# Mutations across a minibinder's interface with the Obg G domain

The target is the OBG-type G domain of the GTPase Obg from Novosphingobium aromaticivorans, and the starting design is a 72-residue minibinder. All structures and binding effects described here come from a predictive model, not from bench experiments.

Target sequence: ADAGLVGLPNAGKSTFINQITNTKAKVGDYAFTTLRPQLGVVRHRNREFVLADIPGLIEGAADGAGIGDRFLGHIERCRVLIHLIDIHSDVDPVEAMHIVEGELEAYGAGLDEKPRLVALNKIDLVDKELVKAFQDELLEGGADRVFPISGATGKGMDALLDAVLEYLP

Starting design: AFYEAVEELWDVVQDGDDEELFDLYFEFLNEFIGGKRDFRDVILEYRERIRNNPNLREYQPELERIFEKYLN

The binder lays two helices against the target. On helix 1, Tyr3, Val6, Glu7 and Trp10 follow the target strands that carry Leu39, Val41 and Val50, while Gln14 hydrogen bonds to a target loop. On helix 2, Phe22, Phe26 and Asn30 face the target's helical residues Phe71, His74 and Arg77. Each round mutates the current lead, meaning the best design so far, and is judged against it.

## Helix 2 and the target's strands

Round 1 grafts F22W onto the starting design, which greatly loosens its predicted grip on the target. The binder's Phe22 sits in a hydrophobic patch formed by the target's Phe32, Pro37, Ile67 and Phe71. With tryptophan there, the model cannot place the binder reliably. The fused indole rings are probably too broad for a space that suits a single ring. Phe22 stays.

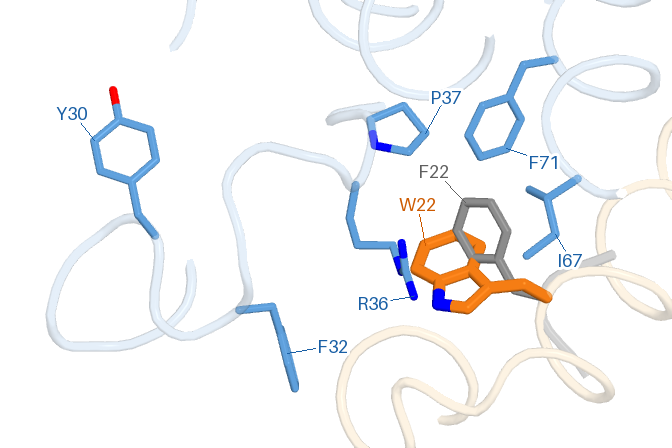
F22W, with the old side chain in gray, the new one in orange, and target residues including Phe32, Pro37, Ile67 and Phe71 in blue. In every panel, a dashed line is a polar contact in that particular model; the text follows the consensus of the predictions, so the two can differ.

Round 2 tries E7M, N30D, I33T and G34D together; binding rises slightly, per the model. On helix 1, Met7 gives up the glutamate's salt bridge with target Arg43 and extends its packing from target Val41 to Leu39 and Gly40, a nonpolar stretch suited to methionine. On helix 2, Asp30 keeps the asparagine's hydrogen bond to target His74 and adds a salt bridge with Arg77. Thr33 retains the isoleucine's contacts with target Ala1 and Val50 and adds Asp2. Both Thr33 and Asp34 make backbone hydrogen bonds to target Arg79, whereas Gly34 had no lasting contact.

The whole binder also shifts: its Glu4 takes over target Arg43, and its Trp10 loses a hydrogen bond to the backbone of target Leu39. No single mutation can be credited, and all four carry forward.

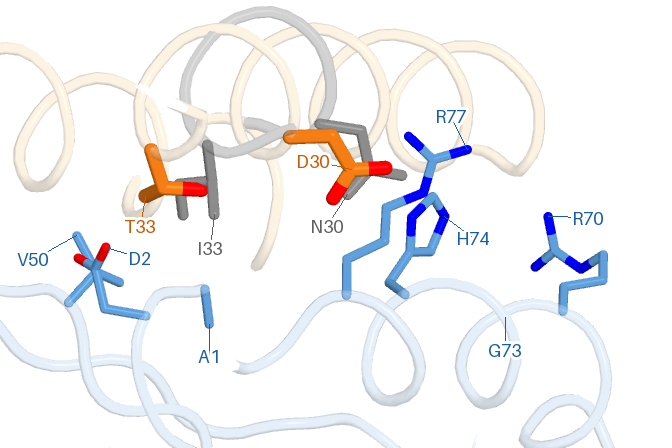
N30D and I33T among target residues including Ala1, Asp2, Val50, His74 and Arg77.

In round 3, F22Y should come out level with the current lead, according to the prediction. In the shifted pose, the binder's Phe22 rests against target Arg36 and Phe71. Tyrosine keeps both and also reaches Pro37 and Ile67. The site seems to have room for a hydroxyl on the ring, but the added contacts bring no advantage, so phenylalanine stays.

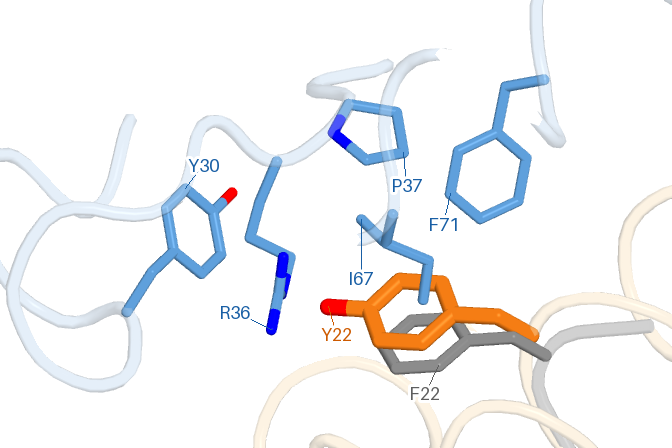
F22Y beside the target's Tyr30, Arg36, Pro37, Ile67 and Phe71.

Round 4 grafts on F22Y, Y25F, D34S and K36E, leaving the modelled grip about unchanged. Here the binder's Tyr22 keeps target Arg36 but trades Phe71 for Pro37. Phe25 leans on target Leu39 as the tyrosine did, and Ser34 preserves the bond to target Arg79, as is plausible for a backbone contact. Binder position 36, in a loop, has no consistent partner with either charge. Elsewhere, the binder's Asp23 loses its salt bridge with target Arg70, and its Asp30 loses the hydrogen bond to target His74. Small gains and losses may cancel, and the set is not kept.

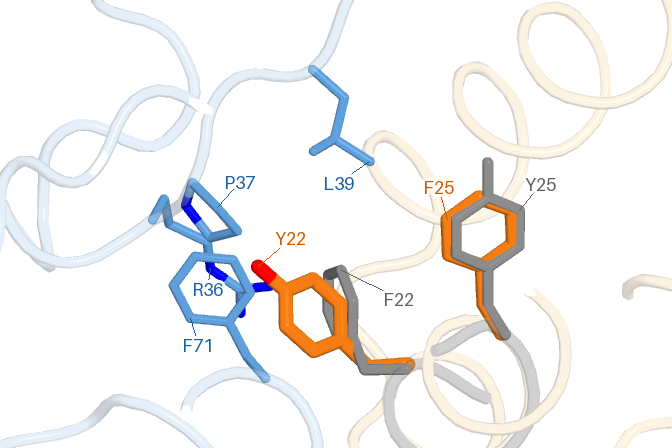
F22Y and Y25F with the target's Arg36, Pro37, Leu39 and Phe71.

## Helix 1 and the connecting loop

Round 5 tries D17G; computed binding holds steady. Asp17, in the loop between the binder's helices, forms a salt bridge with target Arg36, while glycine only grazes target Tyr30 and Phe32. New contacts nearby may compensate, including a hydrogen bond from binder Gln14 to the backbone of target Lys26. The current lead keeps Asp17.

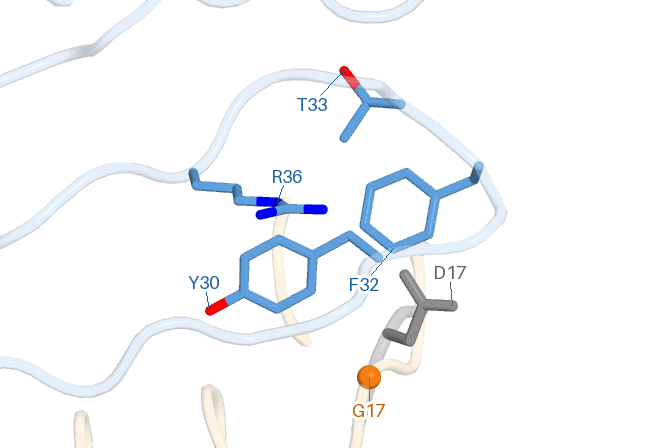
D17G near the target's Tyr30, Phe32, Thr33 and Arg36.

In round 6, E4D is expected to come out slightly ahead of the current lead. Both acids form a salt bridge from helix 1 to Arg43 on a target strand. Aspartate is shorter and may lose less freedom on pairing, but the contacts themselves do not explain the gain. Asp4 carries forward.

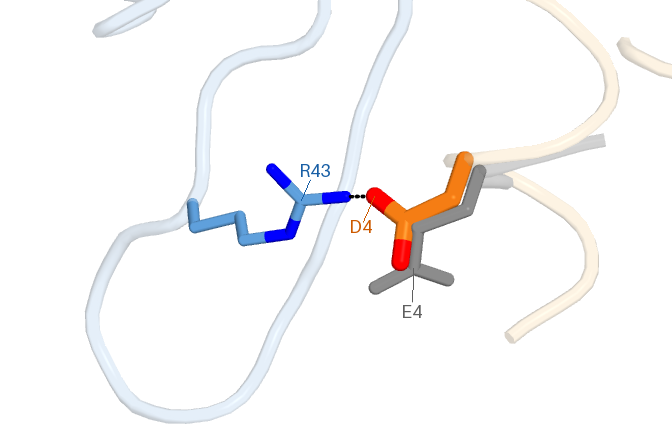
E4D and the target's Arg43.

Round 7 adds D15Y, which leaves the predicted grip much the same. The binder's Asp15, at the end of helix 1, pairs with the charge of target Lys26. Tyrosine packs against that lysine instead, plausibly an even exchange. The binder's Glu19 also loses its packing and salt bridge with target Arg70, at no net cost. The mutation is set aside.

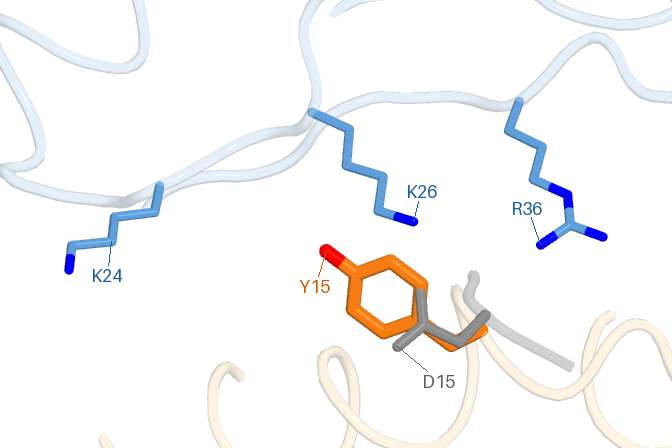
D15Y with the target's Lys24, Lys26 and Arg36.

## The two helical faces and the loop between them

Round 8 tries M7K, E27S, D30T and T33N; binding drops sharply, per the model, which finds no dependable arrangement for the complex. Lys7 brings a charge to where methionine covered target Leu39, Gly40 and Val41. Thr30 cannot make the aspartate's salt bridge with target Arg77, and Asn33 removes a methyl group from a residue that packed against target Val50. The replaced Glu27 only brushed target His74. Several of these changes could hurt, and their effects cannot be separated. All four are dropped.

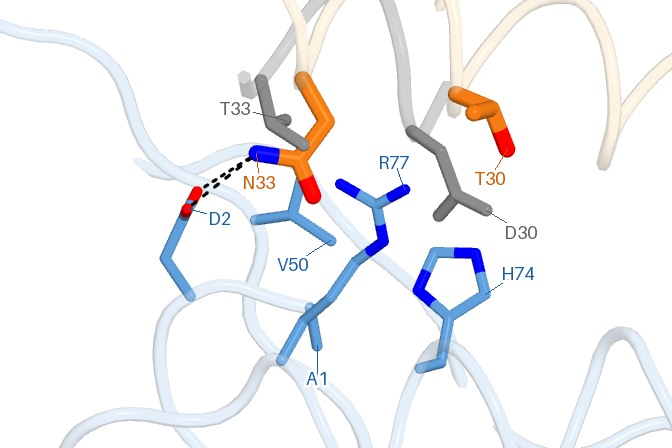
T33N and D30T with the target's Ala1, Asp2, Val50, His74 and Arg77.

Round 9 repeats D17G, now alongside the binder's Asp4, and it is predicted to fall behind the current lead. The loop's salt bridge with target Arg36 gives way to a faint touch, and binder Asp30 loses its bridge with target Arg77. Both bridges also disappear in round 5, so they do not explain the different result. Glycine's flexibility may make the loop less dependable. Asp17 stays.

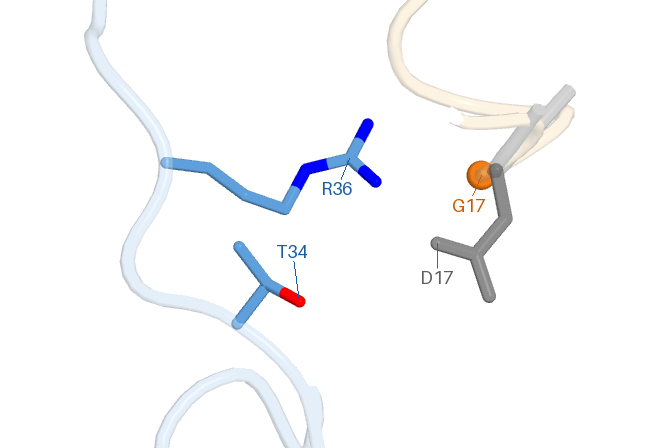
D17G beside the target's Thr34 and Arg36.

Round 10 grafts on L29A, greatly loosening the computed grip. Leu29, on binder helix 2, packs against Leu39 and Val50 of the target's strands. With alanine, no trustworthy bound structure emerges. A lone methyl group probably cannot reach these hydrophobic side chains, leaving a gap under the helix. Leucine is retained.

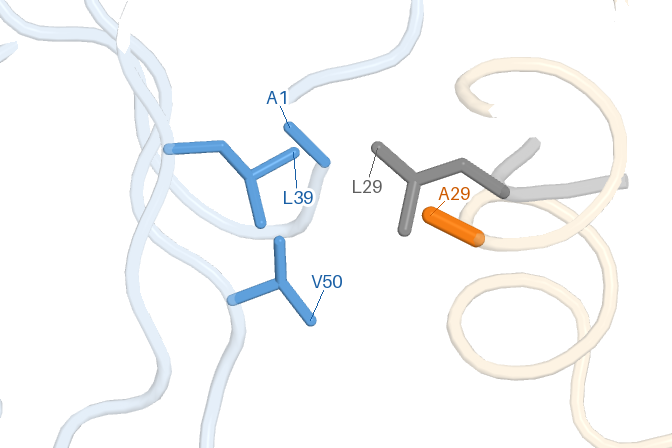
L29A with the target's Ala1, Leu39 and Val50.

Round 11 tries E27T; modelled binding holds steady. Glutamate and threonine both make only glancing contact with target His74, which suggests that this helix 2 position lies at the rim of the interface. The salt bridges from binder Asp15 to target Lys26 and from binder Asp17 to target Arg36 give way to other loop contacts without a net penalty. Glu27 stays.

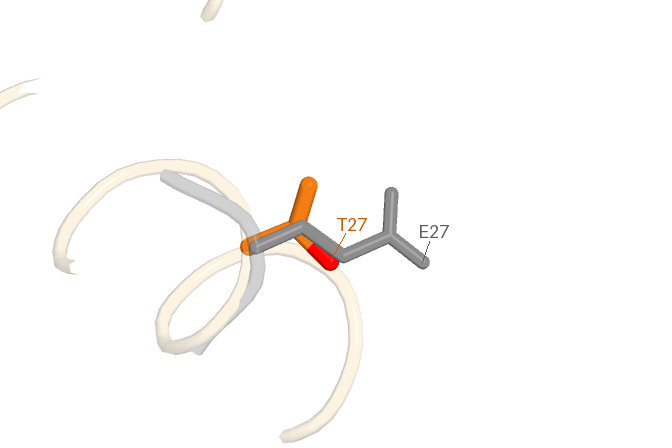
E27T, with no target residue near enough to be drawn.

In round 12, the combination of W10Y, Q14M, D17G and E19D is expected to trail the current lead. The binder's Trp10 lies against target Pro37 and Leu39. Tyr10 keeps Leu39 and hydrogen bonds to target Arg36 and the backbone of Pro37. Met14 contacts target Tyr30 and Arg36, where glutamine touched Lys26. Gly17 loses the bridge with target Arg36, and Asp19 keeps the bridge with target Arg70 but not the glutamate's packing against it. New hydrogen bonds evidently do not guarantee a better prediction. Since D17G alone sets this lead back, the other three mutations cannot be judged individually. None is kept.

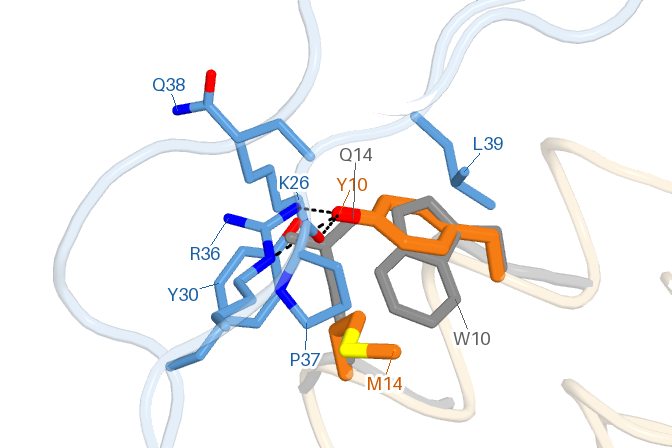
W10Y and Q14M among target residues including Lys26, Tyr30, Arg36, Pro37 and Leu39.

## The polar edges of the interface

Round 13 introduces D15E, leaving the predicted grip essentially unchanged. The longer acid loses the salt bridge with target Lys26 and merely skims Tyr30, so conserving a charge need not conserve its partner. A new bridge between binder Asp11 and target Lys24 may offset the loss. Asp15 stays.

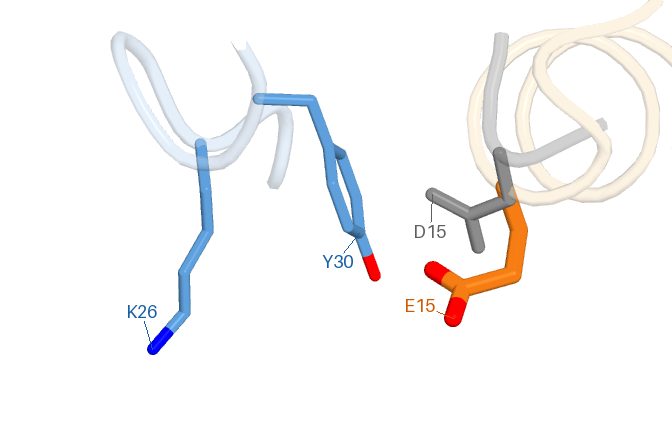
D15E near the target's Lys26 and Tyr30.

Round 14 tries E19A; binding drops, per the model. Glu19, early in binder helix 2, both packs against target Arg70 and pairs with its charge, whereas alanine touches only target Phe32. Removing an acid beside this arginine is a plausible cause, although round 7 loses the same bridge without harm, so the bridge alone is an incomplete explanation. Glu19 is retained.

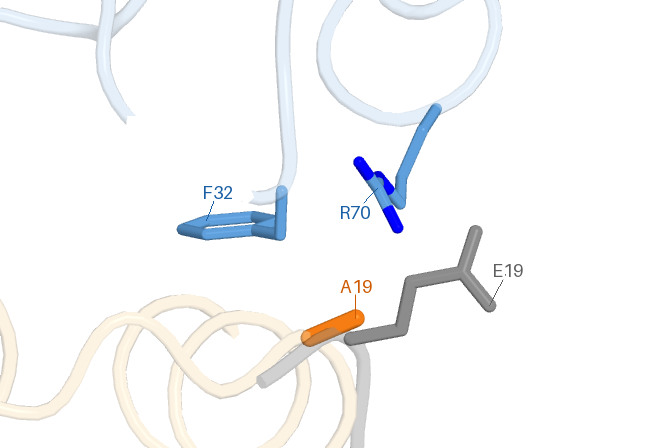
E19A with the target's Phe32 and Arg70.

In round 15, A1S is predicted to come out far ahead of the current lead. The binder's N-terminal alanine has no stable contact, while serine, which adds a hydroxyl, hydrogen bonds to Glu48 on a target strand. This may anchor the start of helix 1. Farther away, binder Gln14 bonds to the backbone of target Lys24 and Lys26, and binder Asp17 settles against target Tyr30, while the binder's Asp15 and Asp17 lose their salt bridges. The large gain may reflect this wider adjustment as well as the new bond. Ser1 is kept.

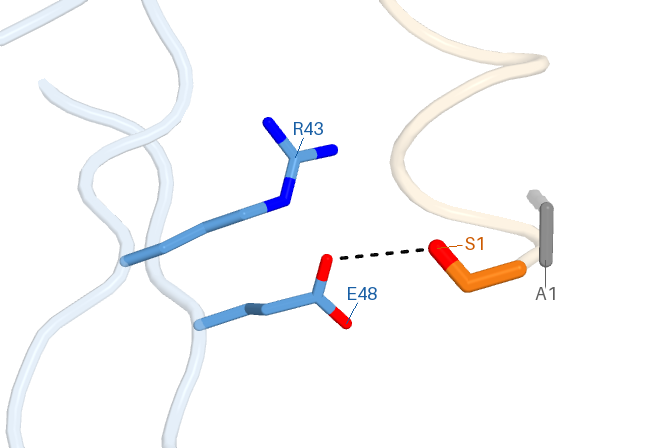
A1S beside the target's Arg43 and Glu48.

## The whole interface

The best design of the series carries A1S, E4D, E7M, N30D, I33T and G34D. Its predicted binding is far better than that of the starting design, and the model is moderately confident in its interface.

Final design: SFYDAVMELWDVVQDGDDEELFDLYFEFLDEFTDGKRDFRDVILEYRERIRNNPNLREYQPELERIFEKYLN

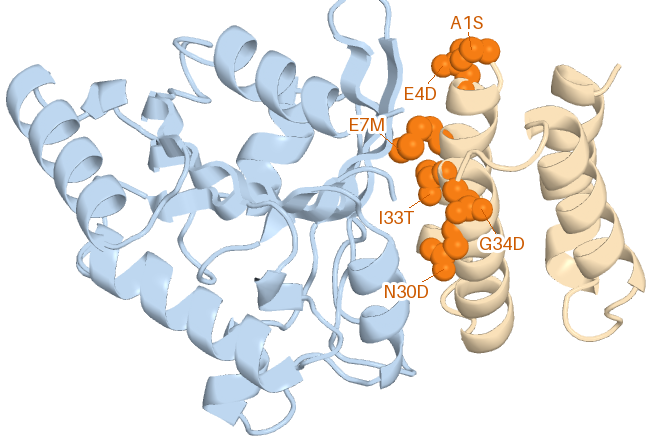
The final complex, with the target in pale blue, the binder in pale orange, and side chains that differ from the start as orange spheres.

The predictions favor a hydrophobic center fitted to the target's Pro37, Leu39, Val41, Val50 and Phe71. The clearest evidence is at binder position 22, which takes phenylalanine or tyrosine, and position 29, where leucine far outranks alanine. The binder's Tyr3, Met7, Trp10, Tyr25 and Phe26 complete this surface, though none is tested alone.

Around that center, the predictions favor serine at binder position 1 for target Glu48, aspartate at 4 for target Arg43, and glutamate at 19 near target Arg70. The binder's Asp30, Thr33 and Asp34 meet the target around His74, Arg77 and Arg79, but are supported only as a group with Met7. Binder positions 15 and 27 tolerate the single substitutions tried.

The predictions argue against tryptophan at binder position 22, alanine at 19 or 29, and the combination of M7K, E27S, D30T and T33N. Glycine at 17 is also best avoided, since its computed effect is neutral at best.